# Residue swaps in a nanobody designed against a PadR family regulator

The target is a DNA-binding PadR family transcriptional regulator from Microbacteriaceae.

Target sequence: MANKEMREPTFMVLAALANGPKHGYALIKEADELSHGRVQLKVGTLYAALERLQTEGLVAISGEEIVDGRRRRYFCILEEGSSQLEAEITRMEQYAREARLRIRPAIAFTMLAPARGLAH

Starting nanobody (VHH), numbered sequentially along the chain: QVQLQESGGGLVQAGGSLRLSCAASGSTSRFYIMTWYRQAPGKQREWVATMALPGYKNYASSVEGRFTLSRDNAKNTVYLQMNSLKPEDTAVYYCNLVRRTDRYWGQGTQVTVSS

Structure prediction before any mutation:
């Protein structure tokens, strides 16, 4: 029903999972790296996002094991998660192009103007 | 509905090899994830290996380097090549398919590794 806006932490989690399954600390590290420090997920925020994404069918738990007494759980992106990530990338690129055209109206005029030798 | 059938289990001596197969039938497509689990008597089911989209492979630390996943998309089948088998690998091996929020399980195949 609702067309939900993808928040930046959600985008970074899906992007970090796009090239393979990862465990929670790897996701925090990847989100930090991909965003150049802009997105620094806390553990609680990460797992709340992963729970929502699992409920929405965008990610799944892909493995779980105990290593040195600690539980390590892996998450992977599902087909719908990849599709929504790609759609969001397309929207961001389109918005960036439109904004850039408005920053440089003279360039946009030149690109649109040359038909039939118009002059003012 | 999806149905899964495991095969390839059996009795093998320590150090030996087996190849398990998990064949998926029904409404399957290239957007599903196939995972191997195993359960020894009296123990909890444990994760072994996952074949994810797009063909990404991930292994439990206890089997990494010894077990190898492969996939035949034309047959909707995932294979688990198990080398250098140990008595600790003795278990019923199950395949699992995940699609969106749906999970499907096979009935399992027994692997027994003797000393």
């Amino acid at each position: 029903m609702a067309n939900k806006e993808m928040r930046e932490p959600t985008f970074m989690v899906l992007a970090a999972l796009a090239n393979g399954p990862k465990h929670g600390y790897a996701l925090i590290k990847e989100a930090d790296e991909l965003s150049h420090g802009r997105v620094q997920l806390k553990v609680g925020t990460l797992y709340a996002a992963l729970e929502r994404l699992q409920t929405e069918g965008l990610v799944a738990i892909s493995g779980e094991e105990i290593v040195d007494g600690r539980r390590r759980r892996y998450f992977c992106i599902l087909e719908e998660g990849s599709s929504q990530l790609e759609a969001e990338i397309t929207r961001m690129e389109q918005y960036a192009r439109e904004a850039r055209l408005r920053i440089r109206p003279a360039i946009a005029f030149t690109m649109l103007a040359p038909a039939r030798g118009l002059a003012h | 509905q999806v149905q899964l059938q495991e095969s390839g289990g059996g009795l093998v001596q320590a150090g030996g090899s087996l190849r398990l197969s998990c064949a998926a039938s029904g409404s399957t497509s290239r957007f599903y994830i196939m995972t191997w689990y195993r359960q020894a008597p009296g123990k909890q089911r444990e994760w072994v290996a996952t074949m994810a989209l797009p063909g990404y492979k991930n292994y439990a630390s206890s089997v990494e380097g010894r077990f190898t996943l492969s996939r035949d998309n034309a047959k909707n089948t995932v294979y688990l090549q198990m080398n250098s088998l140990k008595p600790e690998d003795t278990a019923v091996y199950y395949c699992n398919l995940v699609r969106r929020t749906d999970r499907y399980w096979g009935q399992g195949t027994q692997v027994t590794v003797s000393s």

All structures and changes in binding described here are computed predictions, and none has been checked by measurement.

## Round 1: K57T

K57T is predicted to improve binding over the starting design, and the variant becomes the template, the best design so far, on which further swaps are made. Neither lysine nor threonine at this CDR2 position keeps in touch with the target. Binder Leu53 newly meets target Leu78, so the effect may be indirect.

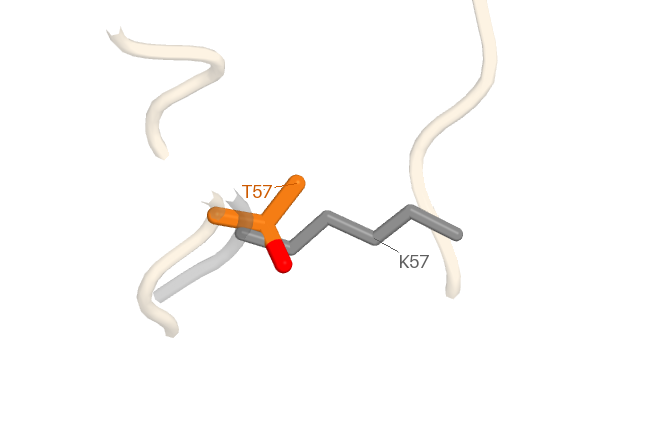
K57T, with the old side chain in gray and the new in orange; target residues, blue in the close-ups, are too distant to appear here. In every panel, a dashed line is a polar contact in that particular model; the text counts only contacts that most of the models share.

## Round 2: Y56E+R100L

Predicted affinity decreases sharply with Y56E+R100L, and the template stands. In it, binder Tyr56 in CDR2 lies against the target's Asn19–Gly20 loop, while Arg100 in CDR3 only grazes target Leu78. The variant cannot be placed reliably on the target, so its contacts offer no explanation.

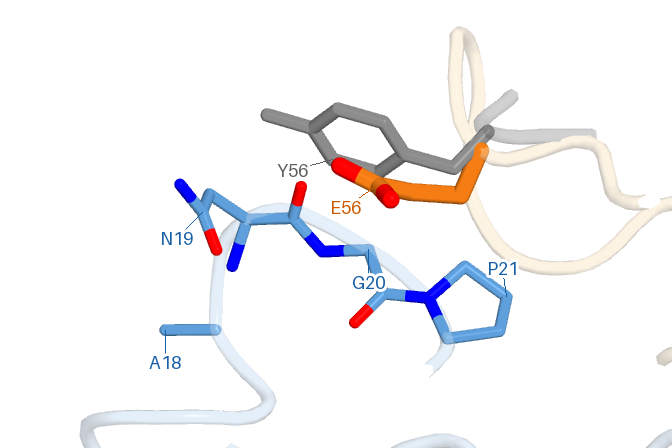
Y56E, superimposed on the template's pose, beside target Ala18 to Pro21.

## Round 3: V98I+T101K

Computed binding goes up with V98I+T101K, and both CDR3 swaps enter the template. Ile98, one carbon larger than valine, settles against target Ala60, which Val98 hardly reached. Thr101 only skimmed target Thr55 and Gly57; the longer Lys101 hydrogen-bonds to the Thr55 backbone and rests along target Glu56 and Gly57. Binder Arg103 also gains a hydrogen bond to the target Ile61 backbone. Greater reach plausibly helps, though neither swap can be credited alone.

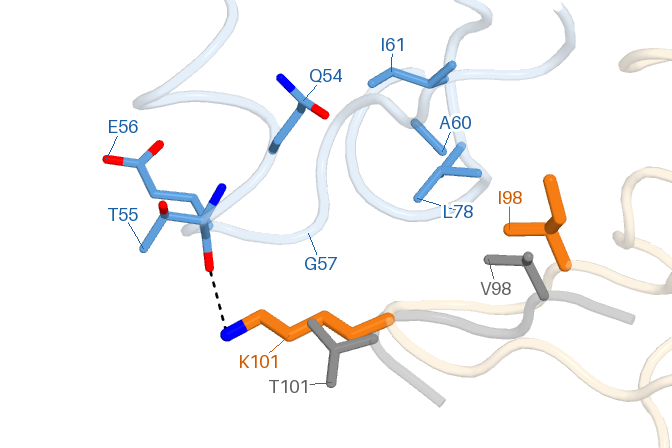
V98I+T101K with target Thr55, Glu56, Gly57, Ala60 and Ile61.

## Round 4: T50S+Y56N

T50S+Y56N brings a large predicted loss and is dropped. In CDR2, Ser50 keeps the hydrogen bond to the target Ser62 backbone but, lacking threonine's methyl group, loses the close fit against that residue. Asn56 still meets target Asn19 and Gly20, without a ring to cover them. Binder Asn58 gains target Tyr74, while binder Ala52, Leu53 and Lys101 lose target Pro21, Leu78 and Glu56, respectively. Less buried nonpolar surface may be the cause.

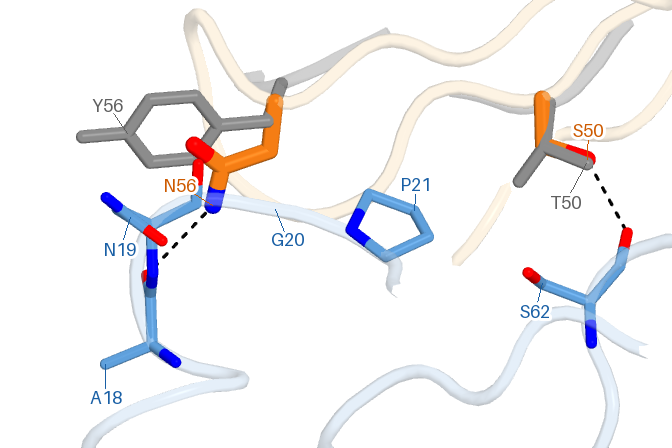
T50S+Y56N with target Ser62 and Ala18 to Pro21.

## Round 5: T50H+A52I+Y56D

These three CDR2 swaps are predicted to impair binding severely, and none is kept. His50 retains the backbone bond to target Ser62, adds one to its side chain and reaches target Pro21 and Tyr74. Ile52 extends alanine's contact with target Pro21 to Gly20. Asp56 trades the ring's contacts for a backbone-to-backbone hydrogen bond with target Asn19. Meanwhile, binder Trp47 loses its bond to Ser62, and Leu53 leaves target Leu78 and Glu79. The added contacts apparently fail to offset those lost.

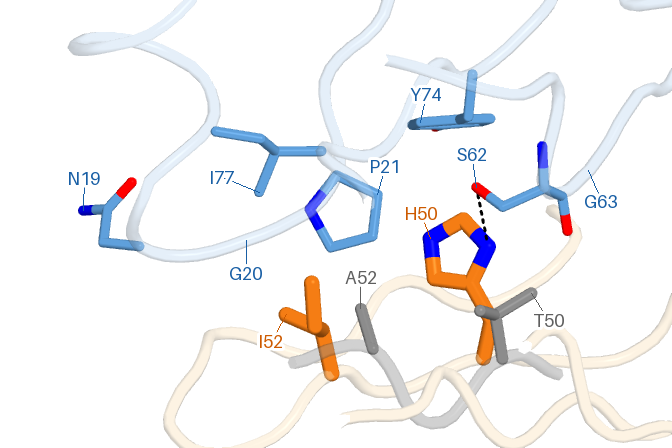
T50H+A52I with target Gly20, Pro21, Ser62 and Tyr74.

## Round 6: F31R

Predicted affinity is about the same with F31R, so the template is unchanged. Phe31 in CDR1 leans on target Glu79; arginine keeps that contact and adds a salt bridge. The cost of stripping water from both charges may cancel their attraction.

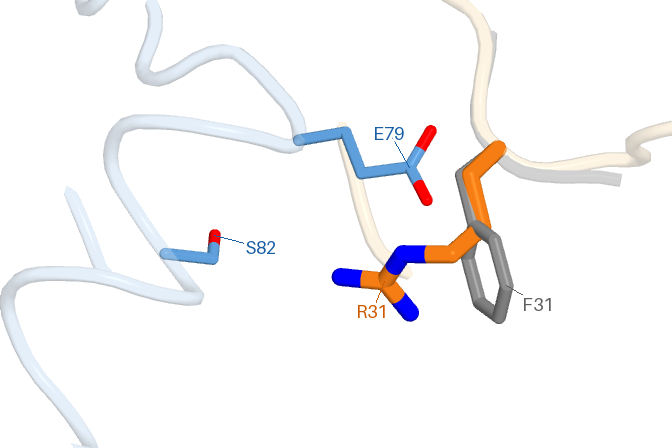
F31R beside target Glu79 and Ser82.

## Round 7: Y56W+I98L+K101N

Computed binding goes down steeply with Y56W+I98L+K101N, which is discarded. Trp56 covers target Pro21 as well as Asn19 and Gly20, but binder Ala52 and Leu53 lose their contacts. Leu98, branched differently from isoleucine, no longer holds target Ala60, and the shorter Asn101 lets go of target Thr55 to Gly57. This loosening of CDR3 may contribute, but it cannot be separated from the effect of the bulkier ring.

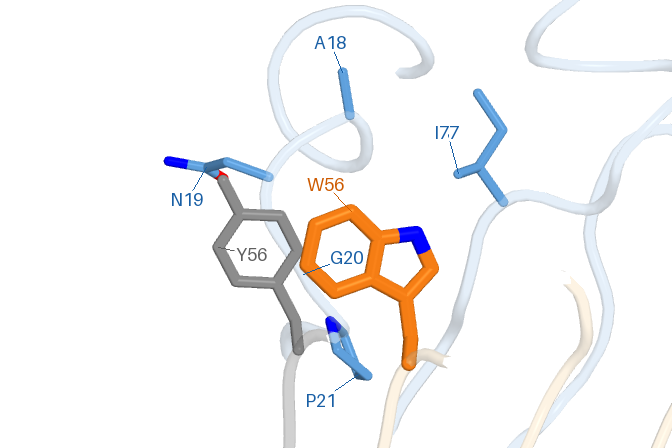
Y56W with target Asn19, Gly20, Pro21 and Ile77.

## Round 8: F31R+R100G

F31R+R100G leaves computed binding roughly level and is not adopted. Residue 31 now holds target Glu79 through a backbone hydrogen bond in place of the ring contact. Gly100, like arginine, stays at the fringe near target Leu78, and binder Arg103 loses its bond to target Ile61. The Arg100 side chain appears dispensable in this setting.

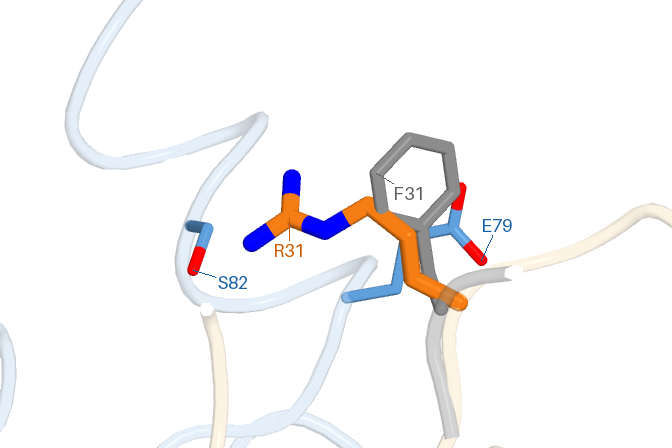
F31R with target Glu79 and Ser82.

## Round 9: F31Y+I33A+Y56F

The result of F31Y+I33A+Y56F is a predicted loss, and the template remains. Tyr31 gives up target Glu79, and Ala33 in CDR1 only brushes target Cys76, against which isoleucine fitted. Phe56 preserves the contacts with target Asn19 and Gly20. A looser CDR1 is a plausible cause, although the missing Tyr56 hydroxyl could also matter.

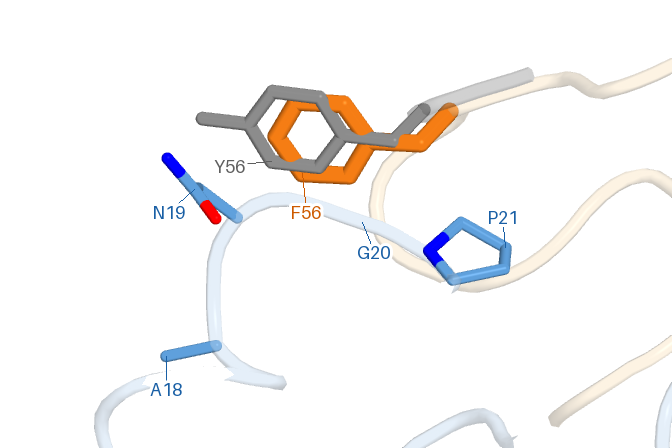
Y56F beside target Ala18 to Pro21.

## Round 10: Y56D

On its own, Y56D causes a large decrease in predicted affinity, so Tyr56 stays. Aspartate still touches target Asn19 and Gly20; elsewhere, binder Asn58 gains target Tyr74 and Lys101 loses target Glu56. A glycine-containing loop exposes flat backbone, which probably suits a broad ring better than a small carboxylate that prefers water.

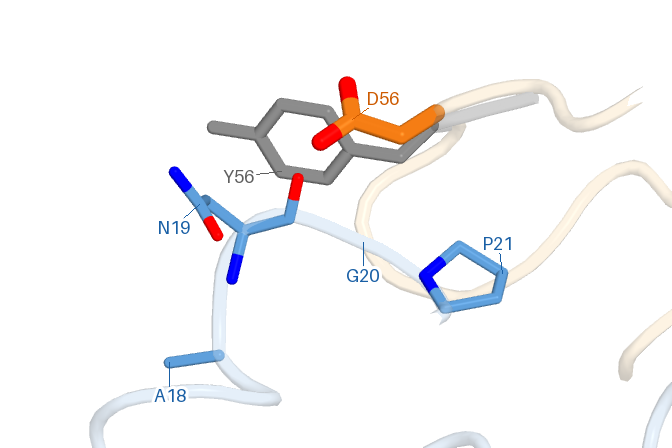
Y56D beside target Ala18 to Pro21.

## Round 11: R100W

R100W is predicted to impair binding greatly and is set aside. Arginine's marginal contact with target Leu78 becomes an equally faint one with target Gly57 and Leu78. The contacts do not explain the loss, though the rigid indole may be hard for CDR3 to accommodate.

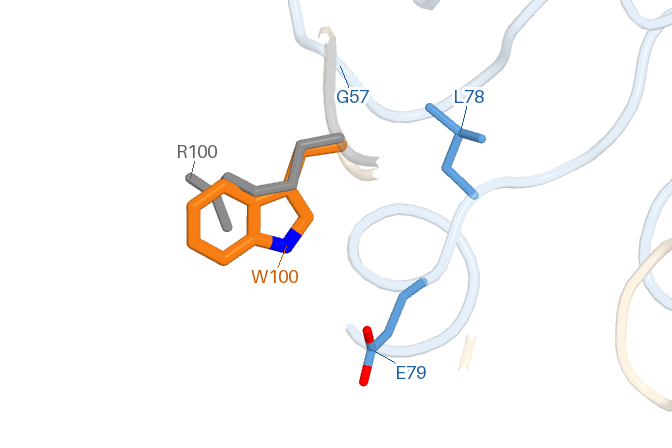
R100W with target Gly57, Leu78 and Glu79.

## Round 12: R100K

Computed binding holds steady with R100K, and the template keeps arginine. Lysine grazes target Leu78 just as arginine does, so another flexible, positive side chain seems acceptable here. Binder Lys101 loses target Glu56, suggesting that this contact matters little.

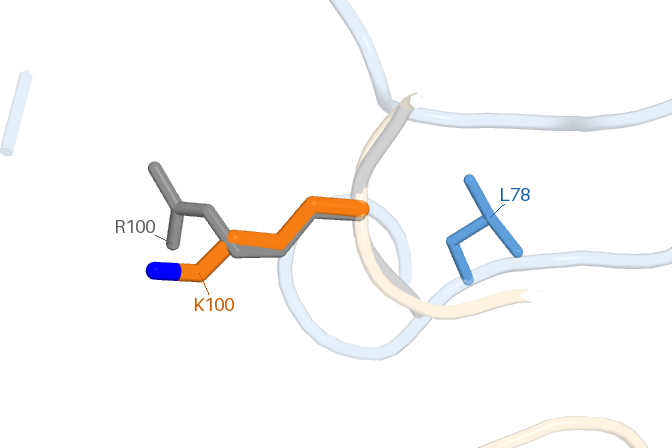
R100K beside target Leu78.

## Round 13: L53A+Y56N+Y59S

A large predicted loss follows L53A+Y56N+Y59S, and all three CDR2 swaps are dropped. Ala53 cannot reach target Leu78 and Glu79 as leucine did, and Asn56 offers target Asn19 and Gly20 a small amide in place of a ring. Binder position 59 has no lasting target contact in either form, so reduced surface at 53 and 56 is the likelier explanation.

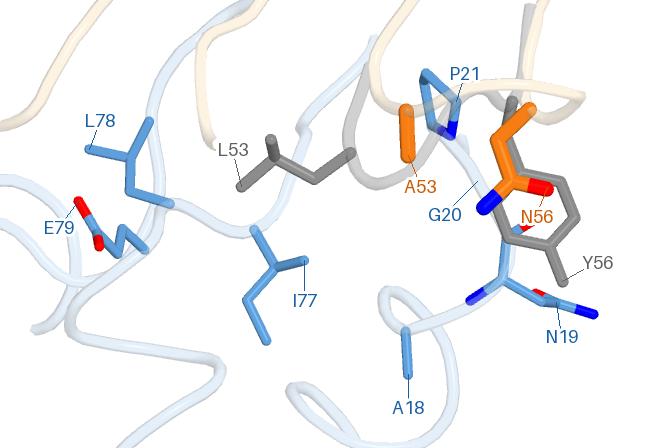
L53A+Y56N with target Ala18 to Pro21 and Ile77 to Glu79.

## Round 14: I33V

I33V makes little difference to predicted affinity and is not carried forward. Valine rests against target Cys76 as isoleucine does, so a slightly smaller β-branched, nonpolar side chain appears sufficient.

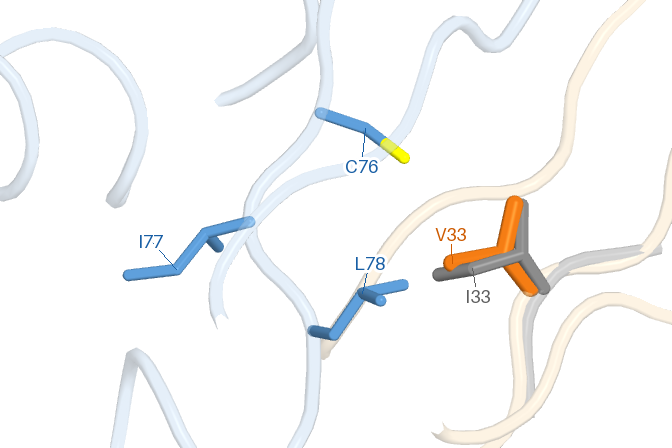
I33V with target Cys76, Ile77 and Leu78.

## Round 15: I33W+T35L+Y56H

With I33W+T35L+Y56H, computed binding goes far down, leaving the template in place. Trp33 spreads from target Cys76 to Gly20, Pro21 and Ile77, hydrogen-bonding to the Ile77 backbone. Leu35 firms up threonine's faint contact with target Ser62, while His56 keeps target Asn19 but loses Gly20. Binder Arg100 gains a salt bridge to target Glu79, yet binder Trp47, Thr50 and Leu53 all shed contacts. The added bulk may displace neighbors, or replacing Tyr56 may dominate.

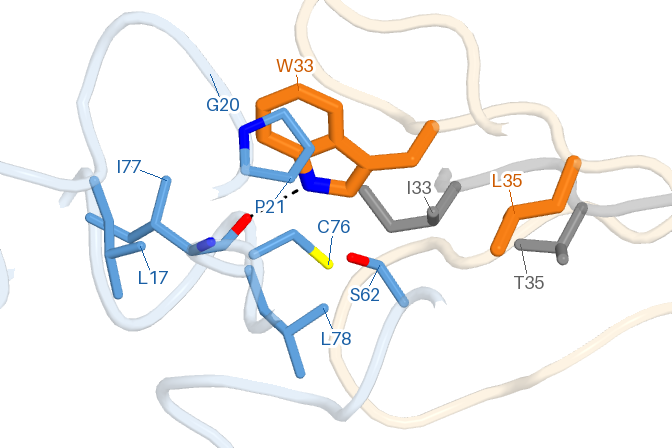
I33W+T35L with target Gly20, Pro21, Ser62, Cys76 and Ile77.

## Round 16: S29A+R100L+R103F

Predicted affinity decreases greatly for S29A+R100L+R103F, which is discarded. In the template, binder Ser29 and Arg100 only skim target Glu79 and Leu78, respectively, while Arg103 donates a hydrogen bond to the target Ile61 backbone, as a phenyl ring cannot. The variant has no dependable modelled placement. Round 2 shares both R100L and this uncertainty, which casts suspicion on Leu100 without isolating it.

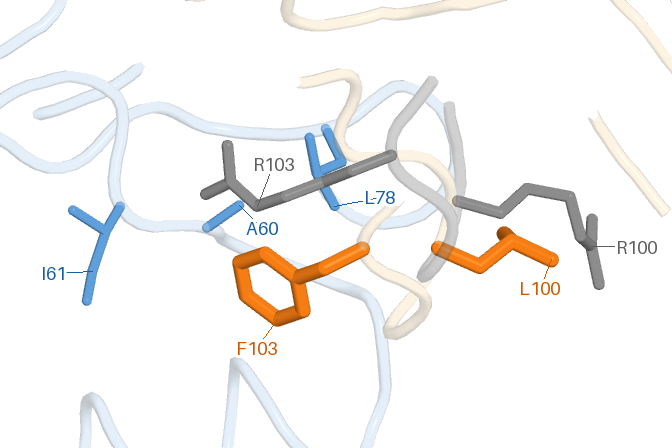
R100L+R103F with target Ala60, Ile61 and Leu78.

## Round 17: F31Y+L53I+R103W

F31Y+L53I+R103W produces a large predicted loss and is not retained. Tyr31 maintains the contact with target Glu79. Ile53, branching nearer its backbone than leucine, leaves target Leu78 and Glu79 and merely brushes Ile77. Trp103 stays near target Ile61 without arginine's hydrogen bond. Either of these last two changes could underlie the loss.

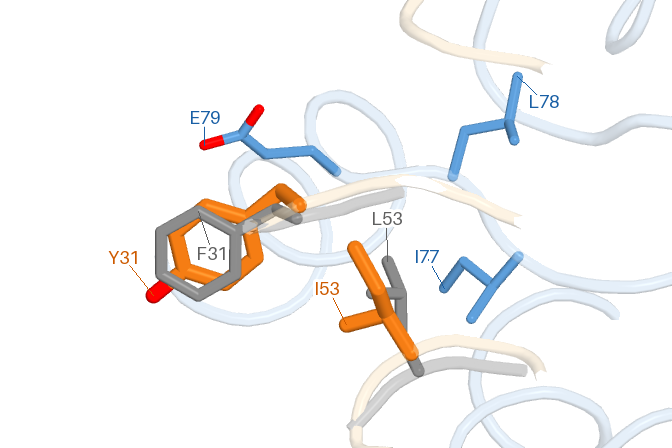
F31Y+L53I with target Ile77, Leu78 and Glu79.

## Round 18: F31R+P54G+R100G

F31R+P54G+R100G yields a predicted gain and becomes the template. Arg31 keeps the contact with target Glu79 and adds a hydrogen bond to Ser82 in the same helix, while Gly100 remains peripheral. The variant differs from the neutral one of round 8 only by P54G, which points to that swap, at least in this background. Neither Pro54 nor Gly54 engages the target, so glycine may act by freeing the CDR2 backbone.

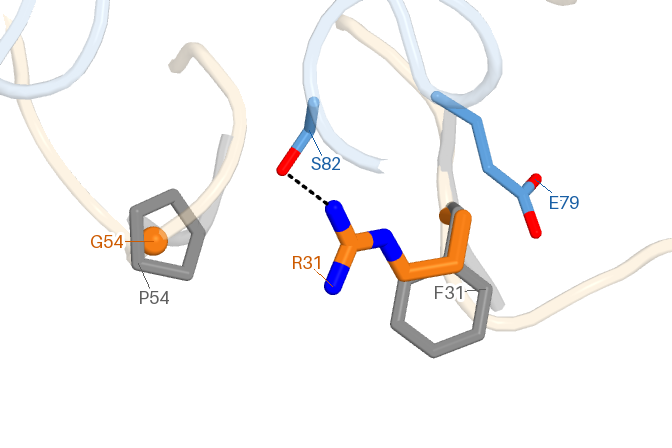
F31R+P54G with target Glu79 and Ser82.

## Round 19: R31F+R103V

Computed binding goes down with R31F+R103V, and both arginines stay. Phe31 still meets target Glu79 but cannot hydrogen-bond to Ser82, and the short Val103 loses the bond to the target Ile61 backbone. Since phenylalanine and arginine at 31 performed alike in round 6, position 103 is the likelier cause, though the background has changed.

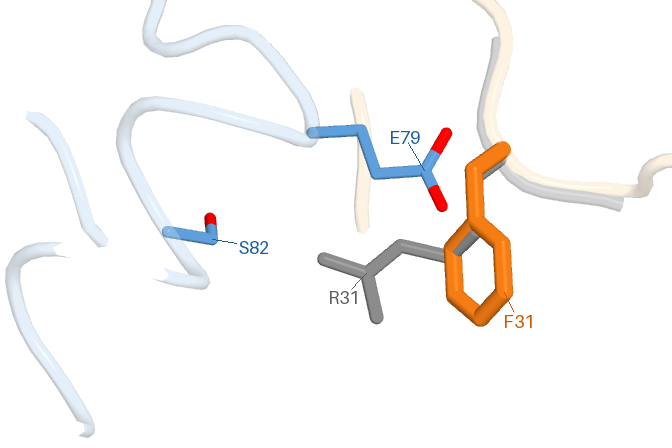
R31F beside target Glu79 and Ser82.

## Final design: F31R+P54G+K57T+V98I+R100G+T101K

The best design overall is that of round 18, which includes the swaps from rounds 1 and 3. Its predicted binding is far better than that of the start, and its interface is modelled with confidence.

Final sequence: QVQLQESGGGLVQAGGSLRLSCAASGSTSRRYIMTWYRQAPGKQREWVATMALGGYTNYASSVEGRFTLSRDNAKNTVYLQMNSLKPEDTAVYYCNLIRGKDRYWGQGTQVTVSS

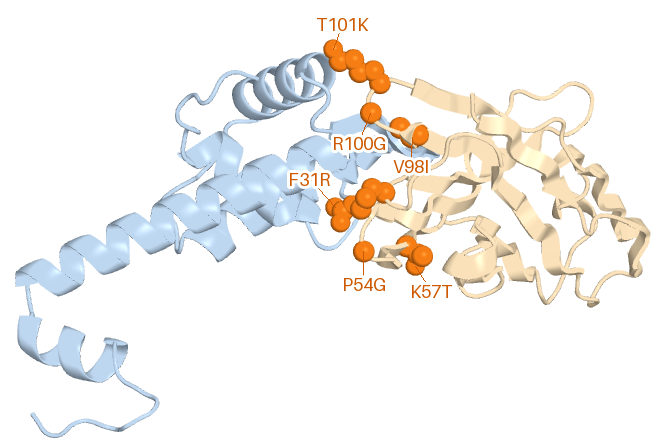
The final complex, with the target in pale blue, the binder in pale orange and the side chains that differ from the start as orange spheres.

The predictions favor a binder that hydrogen-bonds to exposed target backbone and covers the nearby surface with well-fitted side chains. Binder Trp47 and Thr50 bond to the target Ser62 backbone, Trp47 also lies across target Gly63 to Glu65 and Tyr74, and binder Ser61 bonds to target Glu65. Of these, the framework residues Trp47 and Ser61 are never varied.

In CDR2, the predictions favor tyrosine at 56 against target Asn19 and Gly20, leucine at 53 against target Leu78, and the noncontacting Gly54 and Thr57. Every variant replacing Tyr56 loses predicted affinity, although only aspartate is tested alone. In CDR1, they favor isoleucine or valine at 33 against target Cys76 and accept arginine or phenylalanine at 31. In CDR3, they favor isoleucine at 98 against target Ala60, with the long hydrogen-bond donors Lys101 and Arg103 reaching the backbone of target Thr55 and Ile61. Position 100 tolerates arginine, lysine or glycine.

The predictions argue most directly against aspartate at binder position 56 and tryptophan at 100. Combined swaps also disfavor leucine at 100, nonpolar residues at 103, alanine at 33 or 53, and extra bulk at 33, 35, 50 or 52, where added contacts come with no predicted gain.